Designing a minibinder against an endonuclease domain-containing protein

A glycine, the one residue without a side chain, lies among leucines and isoleucines on a helix of the target, an endonuclease domain-containing protein from Phenylobacterium sp. All structures and outcomes here come from computer predictions of the complex and its interface, not from measurements.

Target sequence: MTEPEVMLWSRLRRRLPDEPVFRRQHPVGVYILDFFCPTARLAVEIDGHLHGEDAQRAHDERRDRWLVSQSLVVQRITASSVFEDVDEIADGLRILAASLAGQKP

Starting binder, 71 residues: QEEEIVFPIENIVGKYRVSAKMDKNGHAQIKVYRVDDDGKKTVLKEINGRMSRKMAFYRVSSLIHYMRALQ

Predicted complex (target, then binder):
């Protein structure tokens, strides 16, 4: 795992009462997600290249469409945002996960 | 001075996305896009304002629920 992944995992790995659980390095189809919350169907990807080369961007968009076709929400965050405030990122991901898990049909 | 936080939300059936970014001063820009078959993006809604990262996540989740209801 990269350094920002280690930092974020140290926050997400904690089991809190009544909160959704996150997993790391979760396989889905041919892809491996940095983090995944099953009850929220939330995929989390740390990306250091949000505005990278066109080929990388096209590959990322194809992966995202495939993940969405599997009813997953894809949340991308930058490595720099993790370095600046990992606690706020983790809190936000828990908020999103709780909202998505609570809104099952 | 800008810092971008981009969290593209892709739980969209069909052509819609929600994205958000935020700078170091706490100014957020949250957009709902329609993406056409040829890849052109049309912004349908934009929310700008000072907010916490927690509030930005709440806004994004509300927009996802809104878009799911439109499908």
């Amino acid at each position: 795992m990269t350094e920002p992944e280690v930092m974020l995992w140290s926050r997400l790995r904690r089991r809190l009462p009544d909160e959704p659980v996150f997993r790391r390095q979760h396989p889905v189809g041919v892809y491996i997600l940095d983090f995944f919350c099953p009850t929220a169907r939330l995929a989390v990807e740390i990306d250091g290249h949000l505005h990278g080369e066109d080929a990388q961007r096209a590959h990322d968009e194809r992966r995202d469409r495939w993940l969405v076709s599997q009813s997953l929400v894809v949340q991308r965050i930058t490595a720099s945002s993790v370095f600046e405030d990992v606690d706020e990122i983790a809190d936000g991901l828990r908020i999103l996960a709780a909202s998505l898990a609570g809104q099952k049909p | 001075q800008e810092e971008e936080i981009v969290f593209p939300i892709e739980n969209i059936v069909g052509k819609y996305r929600v994205s958000a970014k935020m700078d170091k001063n706490g100014h957020a820009q949250i957009k709902v896009y329609r993406v056409d078959d040829d890849g052109k993006k049309t912004v349908l809604k934009e929310i700008n304002g000072r907010m916490s990262r927690k509030m930005a996540f709440y806004r994004v989740s509300s927009l996802i629920h809104y878009m799911r209801a439109l499908q």

At the start, the binder's helix rests Phe57 against that glycine, Gly92. Binder Lys54, Tyr58 and Ser61 meet target Asp91, Ile95 and Leu96, and binder His65 hydrogen-bonds to target Ser99. Each round edits the template, meaning the best binder so far, and is compared with it.

1. What does Glu4Tyr do in the loop near the binder's N-terminus? Result: It is predicted to be tolerated, and the template stays. Neither side chain holds a steady contact with the target. Elsewhere, binder Arg53 gains a salt bridge to target Glu88, while binder Lys54 loses one to target Asp91.

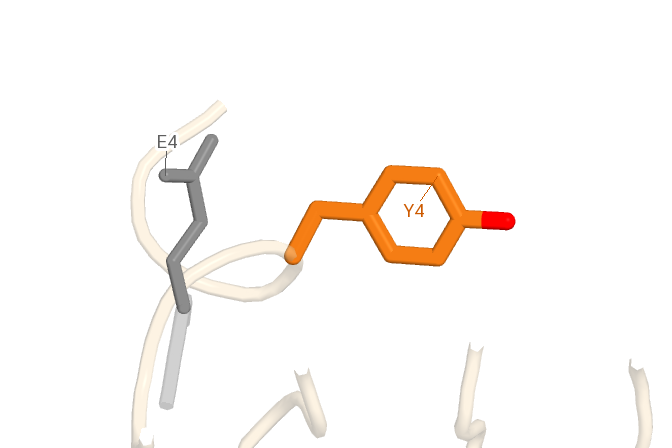
Glu4Tyr, with the old side chain gray and the new one orange; target residues, blue in close-ups, are too distant to appear. The close-ups each come from a single predicted structure, whose polar contacts are dashed; the description keeps to bonds found in a majority of the models.

2. How does Phe57Tyr/Arg68Gly fare in the binder's helix? Result: Computed binding goes down, and the pair is dropped. In the template, Phe57 lies against target Gly92 and Arg68 grazes target Val73 and Leu100. The variant cannot be placed reliably. A hydroxyl in greasy surroundings or a helix-loosening glycine could be responsible.

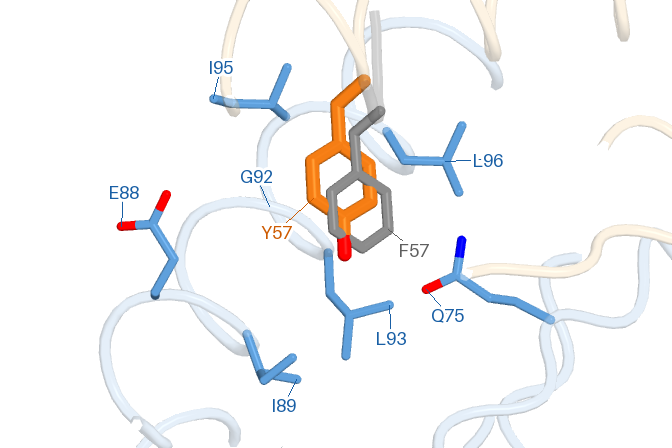
Phe57Tyr among target Ile89, Gly92, Leu93 and Leu96.

3. What follows from Arg53Glu, a charge reversal in the helix? Result: It is predicted to be damaging and is not kept. Arg53 sits at the edge of target Ser81, Glu84, Asp85 and Glu88, and with glutamate no dependable binding arrangement emerges. Repulsion from this acidic patch is a likely reason.

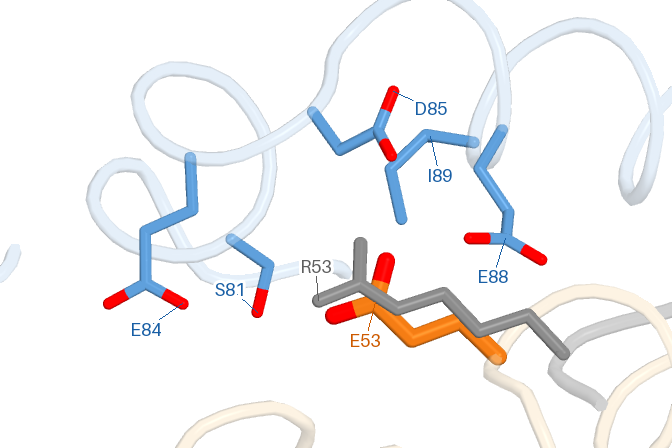
Arg53Glu near target Glu84, Asp85 and Glu88.

4. Does Glu3Arg/Glu10Leu, in the opening loop and first strand, make a difference? Result: Computed binding holds about level, so the template stands. Arg3 comes just within reach of target Glu84. Leu10 skims target Val74, as glutamate does, and also Val73. Binder Lys54 loses its salt bridge to target Asp91.

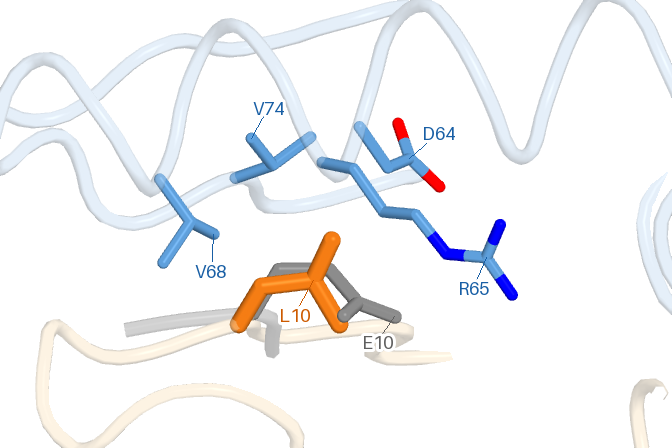
Glu10Leu with target Asp64, Val68 and Val74.

5. What about Asn11Lys/Arg68Asn, in the first strand and the helix? Result: The pair is expected to hurt and is discarded. Both original residues brush target Val73, with Asn11 also near target Val74 and Arg68 near target Leu100. The variant's placement is uncertain, and these faint contacts do not reveal which edit matters.

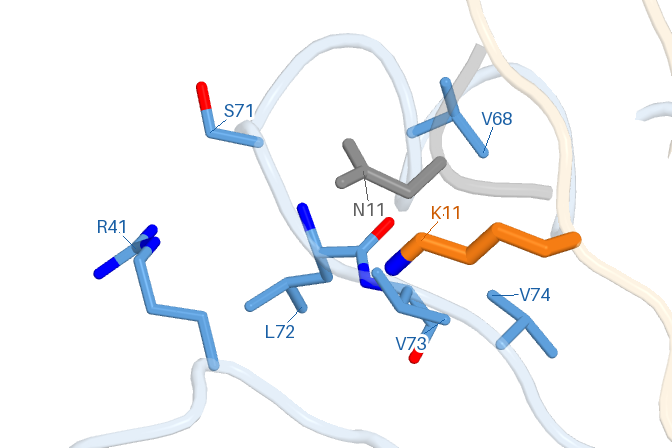
Asn11Lys overlaid on the template's pose, near target Leu72, Val73 and Val74.

6. What happens with Lys24Phe/Arg53Glu, which adds a loop edit to the charge reversal? Result: Computed binding falls, and neither edit is kept. The template's Lys24 and Arg53 both border target Glu84, and the variant finds no convincing position. Round 3 suggests that Arg53Glu is enough to account for this.

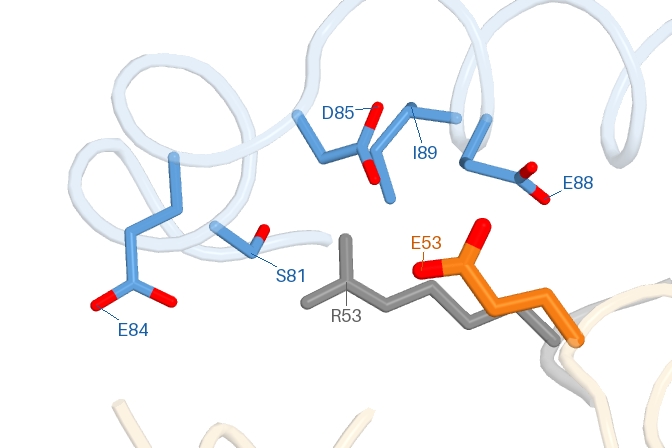
Arg53Glu overlaid on the template's pose, beside target Glu84, Asp85 and Glu88.

7. How does Pro8Ala/Val18Leu, in the first and second strands, turn out? Result: It is predicted to be advantageous and becomes the template. Pro8 only grazes target Arg76, whereas the backbone of Ala8 hydrogen-bonds to target Ser81 and to the backbone of Thr78. The binder shifts, bringing its Val6 against target Glu84 and parting its Lys54 from target Asp91. Proline lacks a backbone NH, so replacing it plausibly helps the strand pair with the target's. Position 18 makes no steady contact either way, but its edit is not tested separately.

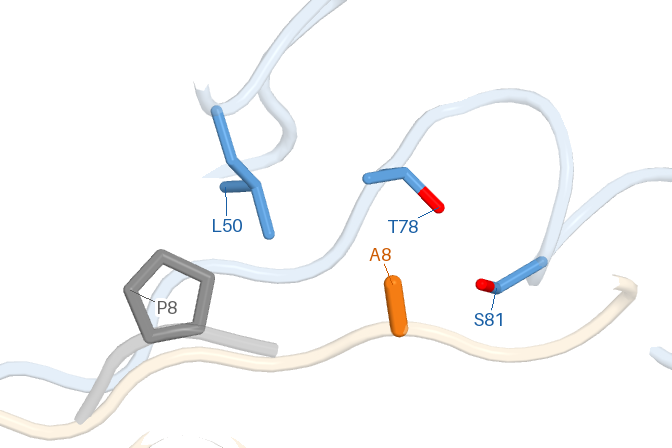
Pro8Ala with target Leu50, Thr78 and Ser81, the old binder overlaid on the new pose.

8. What does Val60Gln bring to the helix? Result: It is predicted to be tolerated, without displacing the template. Glutamine turns a marginal contact with target Gln75 into a hydrogen bond. However, binder Arg53, Tyr58 and His65 lose contacts with target Glu84, Ile95 and Leu100, respectively, which may cancel the gain.

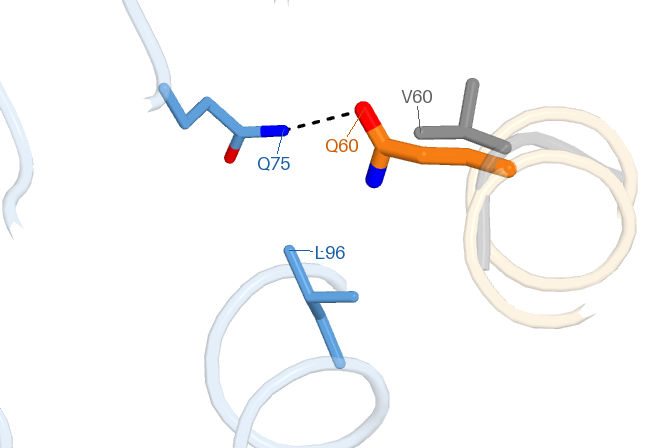
Val60Gln beside target Gln75 and Leu96.

9. How does the larger ring of Phe57Trp fare in the helix? Result: Computed binding goes up, and the edit is carried forward. Phenylalanine covers target Ile89 and Gly92, while tryptophan spans Gln75, Gly92 and Leu93. The glycine probably leaves a hollow that the broader ring fills better. Binder Glu10 also gains a backbone hydrogen bond to target Gln75, although binder Asn11 loses its packing there and binder Ser61 loses its bond to target Ser99.

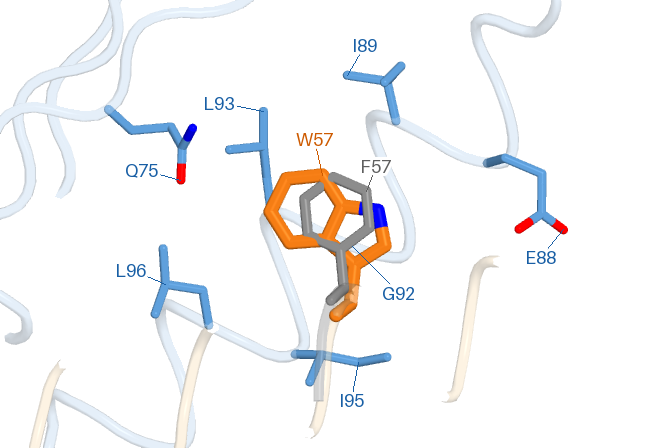
Phe57Trp among target Gln75, Ile89, Gly92 and Leu93.

10. Does Ala8Thr alter matters in the first strand? Result: Little change is predicted, and alanine stays. Threonine keeps the backbone hydrogen bonds to target Thr78 and Ser81 and adds packing against Thr78. The backbone seems to matter more here than the choice between these side chains.

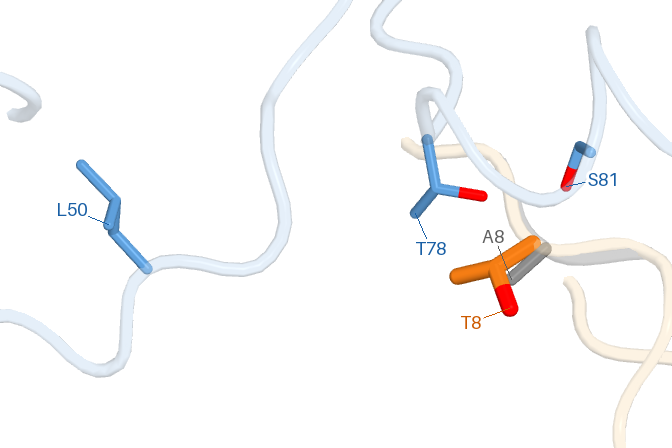
Ala8Thr next to target Thr78 and Ser81.

11. What comes of Glu10Asp/Arg68Trp, in the first strand and the helix? Result: The combination is expected to hurt and is set aside. Glu10 lies against target Leu50 and makes backbone hydrogen bonds with target Gln75 and Arg76, whereas Asp10 merely skims Val74 and Arg76. Trp68 trades arginine's faint touch on target Leu100 for packing against Val73 and Gln103. Aspartate suits strands poorly and may weaken the pairing, though neither edit is isolated.

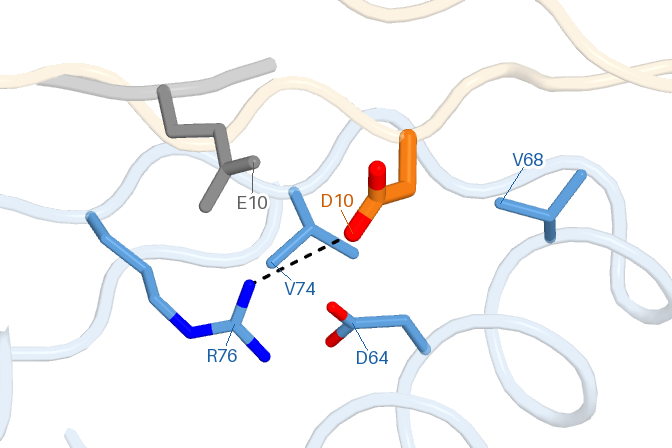
Glu10Asp near target Val74 and Arg76, the old binder overlaid on the new pose.

12. How do the neighboring helix edits Ile64Leu/His65Thr perform? Result: Computed binding goes down, leaving the template in place. Leu64 keeps isoleucine's contact with target Leu96 but not Val73. Thr65 gives up histidine's hydrogen bonds to target Ser99 and its packing against Leu100. Threonine may be too short, but either edit could contribute.

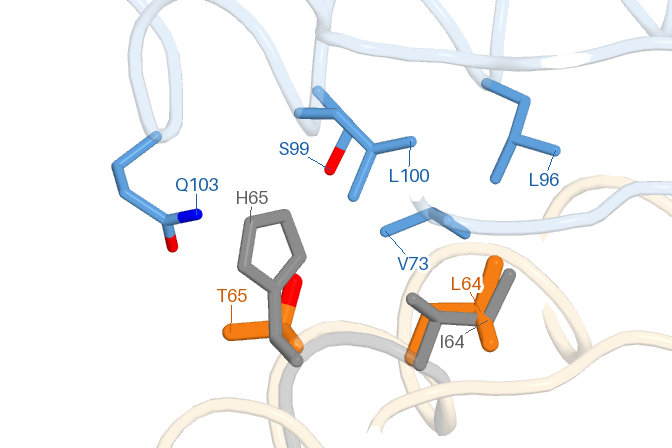
Ile64Leu/His65Thr with target Val73, Leu96, Ser99 and Leu100.

13. What is the effect of Ile12Thr, a polar substitution in the first strand? Result: It is predicted to be tolerated but is not adopted. Threonine loses isoleucine's contact with target Val68 and gains a hydrogen bond to Asp64, while binder Asn11 settles against target Gln75. Backbone pairing with target Val74 persists.

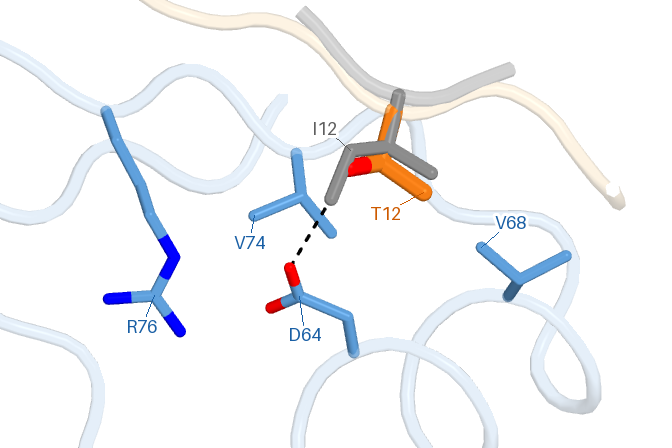
Ile12Thr beside target Asp64, Val68 and Val74.

14. Where does Glu4Arg/Ile9Met, in the opening loop and first strand, lead? Result: The pair is expected to help, and both edits enter the template. Arg4 forms a salt bridge with target Glu84, where glutamate has no steady partner. Met9 retains isoleucine's contact with target Ile77 but not Gln75, and binder Ile64 loses its packing against target Val73. The new charge pair is a plausible cause, though methionine's share is unknown.

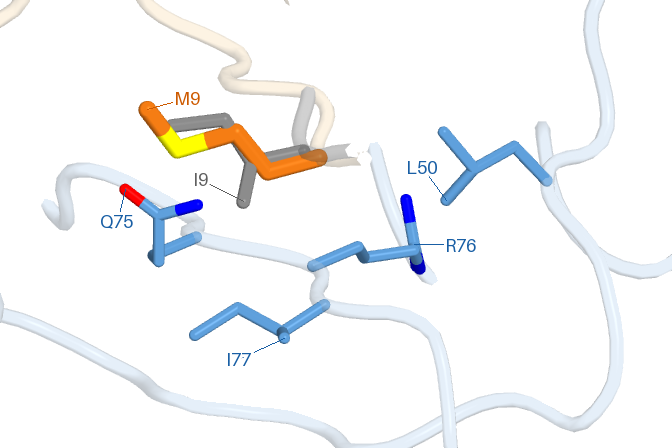
Ile9Met with target Gln75, Arg76 and Ile77.

15. What does His65Asn do late in the helix? Result: Computed binding rises, making this the new template. Asparagine keeps a hydrogen bond to target Ser99, loses the one to its backbone, and leans on Gln103 instead of Leu100. Binder Trp57 and Ser61 gain packing against target Ile77 and Leu96, and binder Arg68 bonds to the backbone of target Leu100. A compact side chain that still reaches Ser99 may let the helix seat more closely.

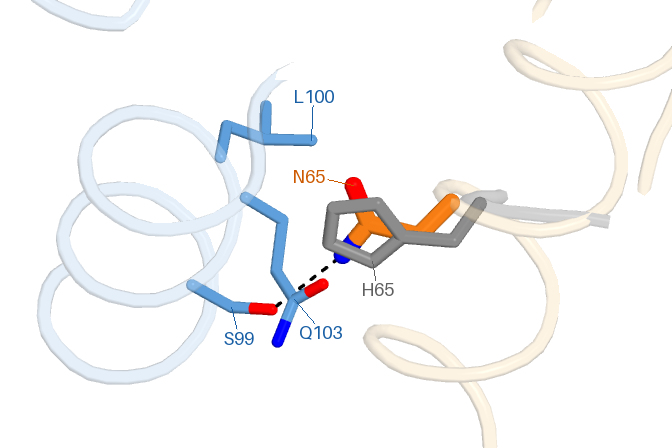
His65Asn near target Ser99, Leu100 and Gln103.

16. How does Ile12Gln/Asn65Ala, in the first strand and the helix, compare? Result: It is predicted to be damaging and is rejected. Gln12 preserves backbone pairing with target Val74 but rests against Val68 instead of Asp64 and Val74. Ala65 loses target Ser99 and Gln103, and binder Ser61 and Arg68 lose contacts with target Leu96 and Gln103. As in round 12, the missing Ser99 bond is a suspect, but a second edit clouds the comparison.

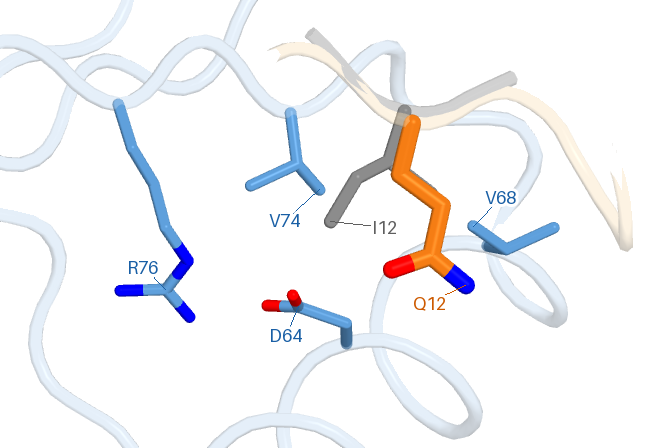
Ile12Gln with target Asp64, Val68 and Val74.

17. What follows when Ile12Lys/Gly49Arg adds positive charge to the first and fourth strands? Result: Computed binding hardly moves, and the template remains. Lys12 adds a salt bridge to target Asp64 and keeps the backbone pairing with Val74, although binder Asn11 loses its own bond to that valine. Position 49 has no lasting target contact before or after.

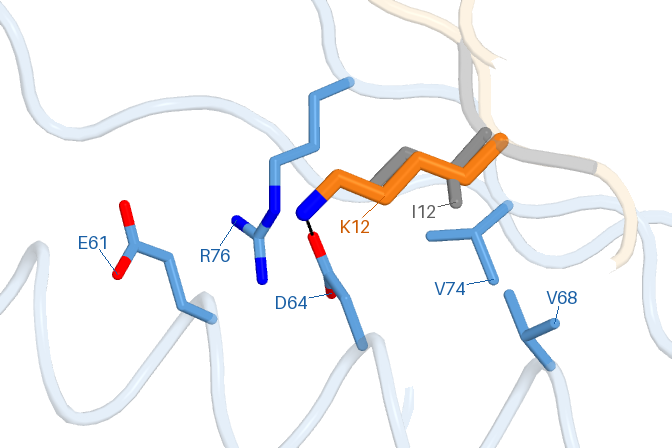
Ile12Lys near target Glu61, Asp64 and Val74.

18. And Ile12Lys alone? Result: It is predicted to be tolerated, and isoleucine is retained. The same salt bridge to target Asp64 appears and the same bond from binder Asn11 disappears, perhaps an even trade. The match with round 17 suggests that Gly49Arg contributes little.

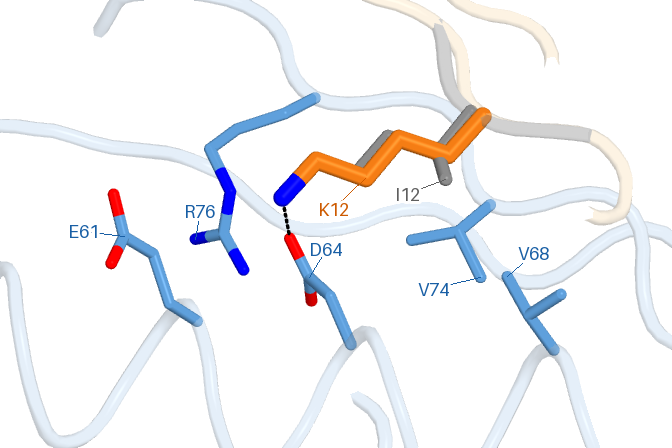
Ile12Lys with target Asp64, Val68 and Val74.

19. What does Ser52Thr/Arg53Lys change where a loop enters the helix? Result: The pair is expected to be about neutral and is not carried forward. Neither residue at position 52 engages the target steadily. Lys53 lies against target Glu88 just as arginine does, so either positive side chain appears to suit this patch.

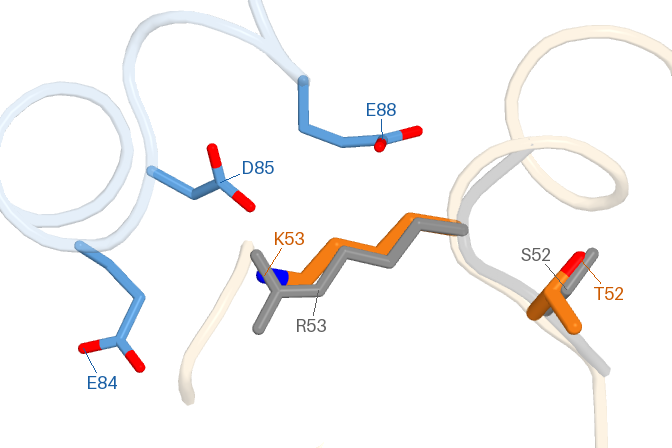
Ser52Thr/Arg53Lys beside target Glu84, Asp85 and Glu88.

The best design overall is the template from round 15, carrying Glu4Arg/Pro8Ala/Ile9Met/Val18Leu/Phe57Trp/His65Asn. Its computed binding is far better than the starting binder's, and its interface is predicted with confidence.

Final binder: QEERIVFAMENIVGKYRLSAKMDKNGHAQIKVYRVDDDGKKTVLKEINGRMSRKMAWYRVSSLINYMRALQ

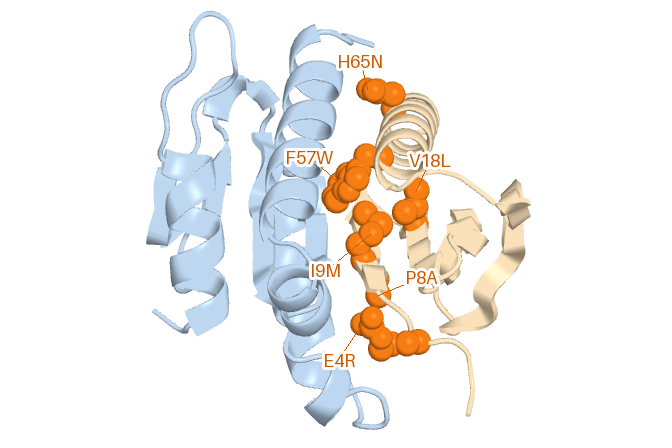
The final complex, with the target pale blue, the binder pale orange and side chains that differ from the start as orange spheres.

What does this target want from a binder? The predictions favor a strand and a helix working together. On the strand, binder positions 8, 10 and 12 pair through their backbones with target Thr78, Arg76 and Val74. Alanine or threonine serves at 8, and isoleucine, threonine or lysine at 12. Nonpolar binder Phe7, Met9 and Val13 cover target Ile89, Ile77 and Val73.

On the helix, the predictions favor tryptophan at 57, lying over target Gly92 amid Ile77, Leu93 and Leu96. Binder Tyr58, Ser61 and Ile64 extend the packing across target Ile95 and Leu96. Position 65 does best with a side chain that hydrogen-bonds to target Ser99, especially asparagine. Positive charge suits positions 53 and probably 4, which face target Glu88 and Glu84, and arginine at 68 reaches the backbone of target Leu100 and Gln103.

The clearest thing to avoid, according to the predictions, is negative charge at binder position 53. Proline at 8, aspartate at 10, threonine or alanine at 65 and replacements for Arg68 also appear in designs with poorer computed binding, though each of those warnings rests on paired edits.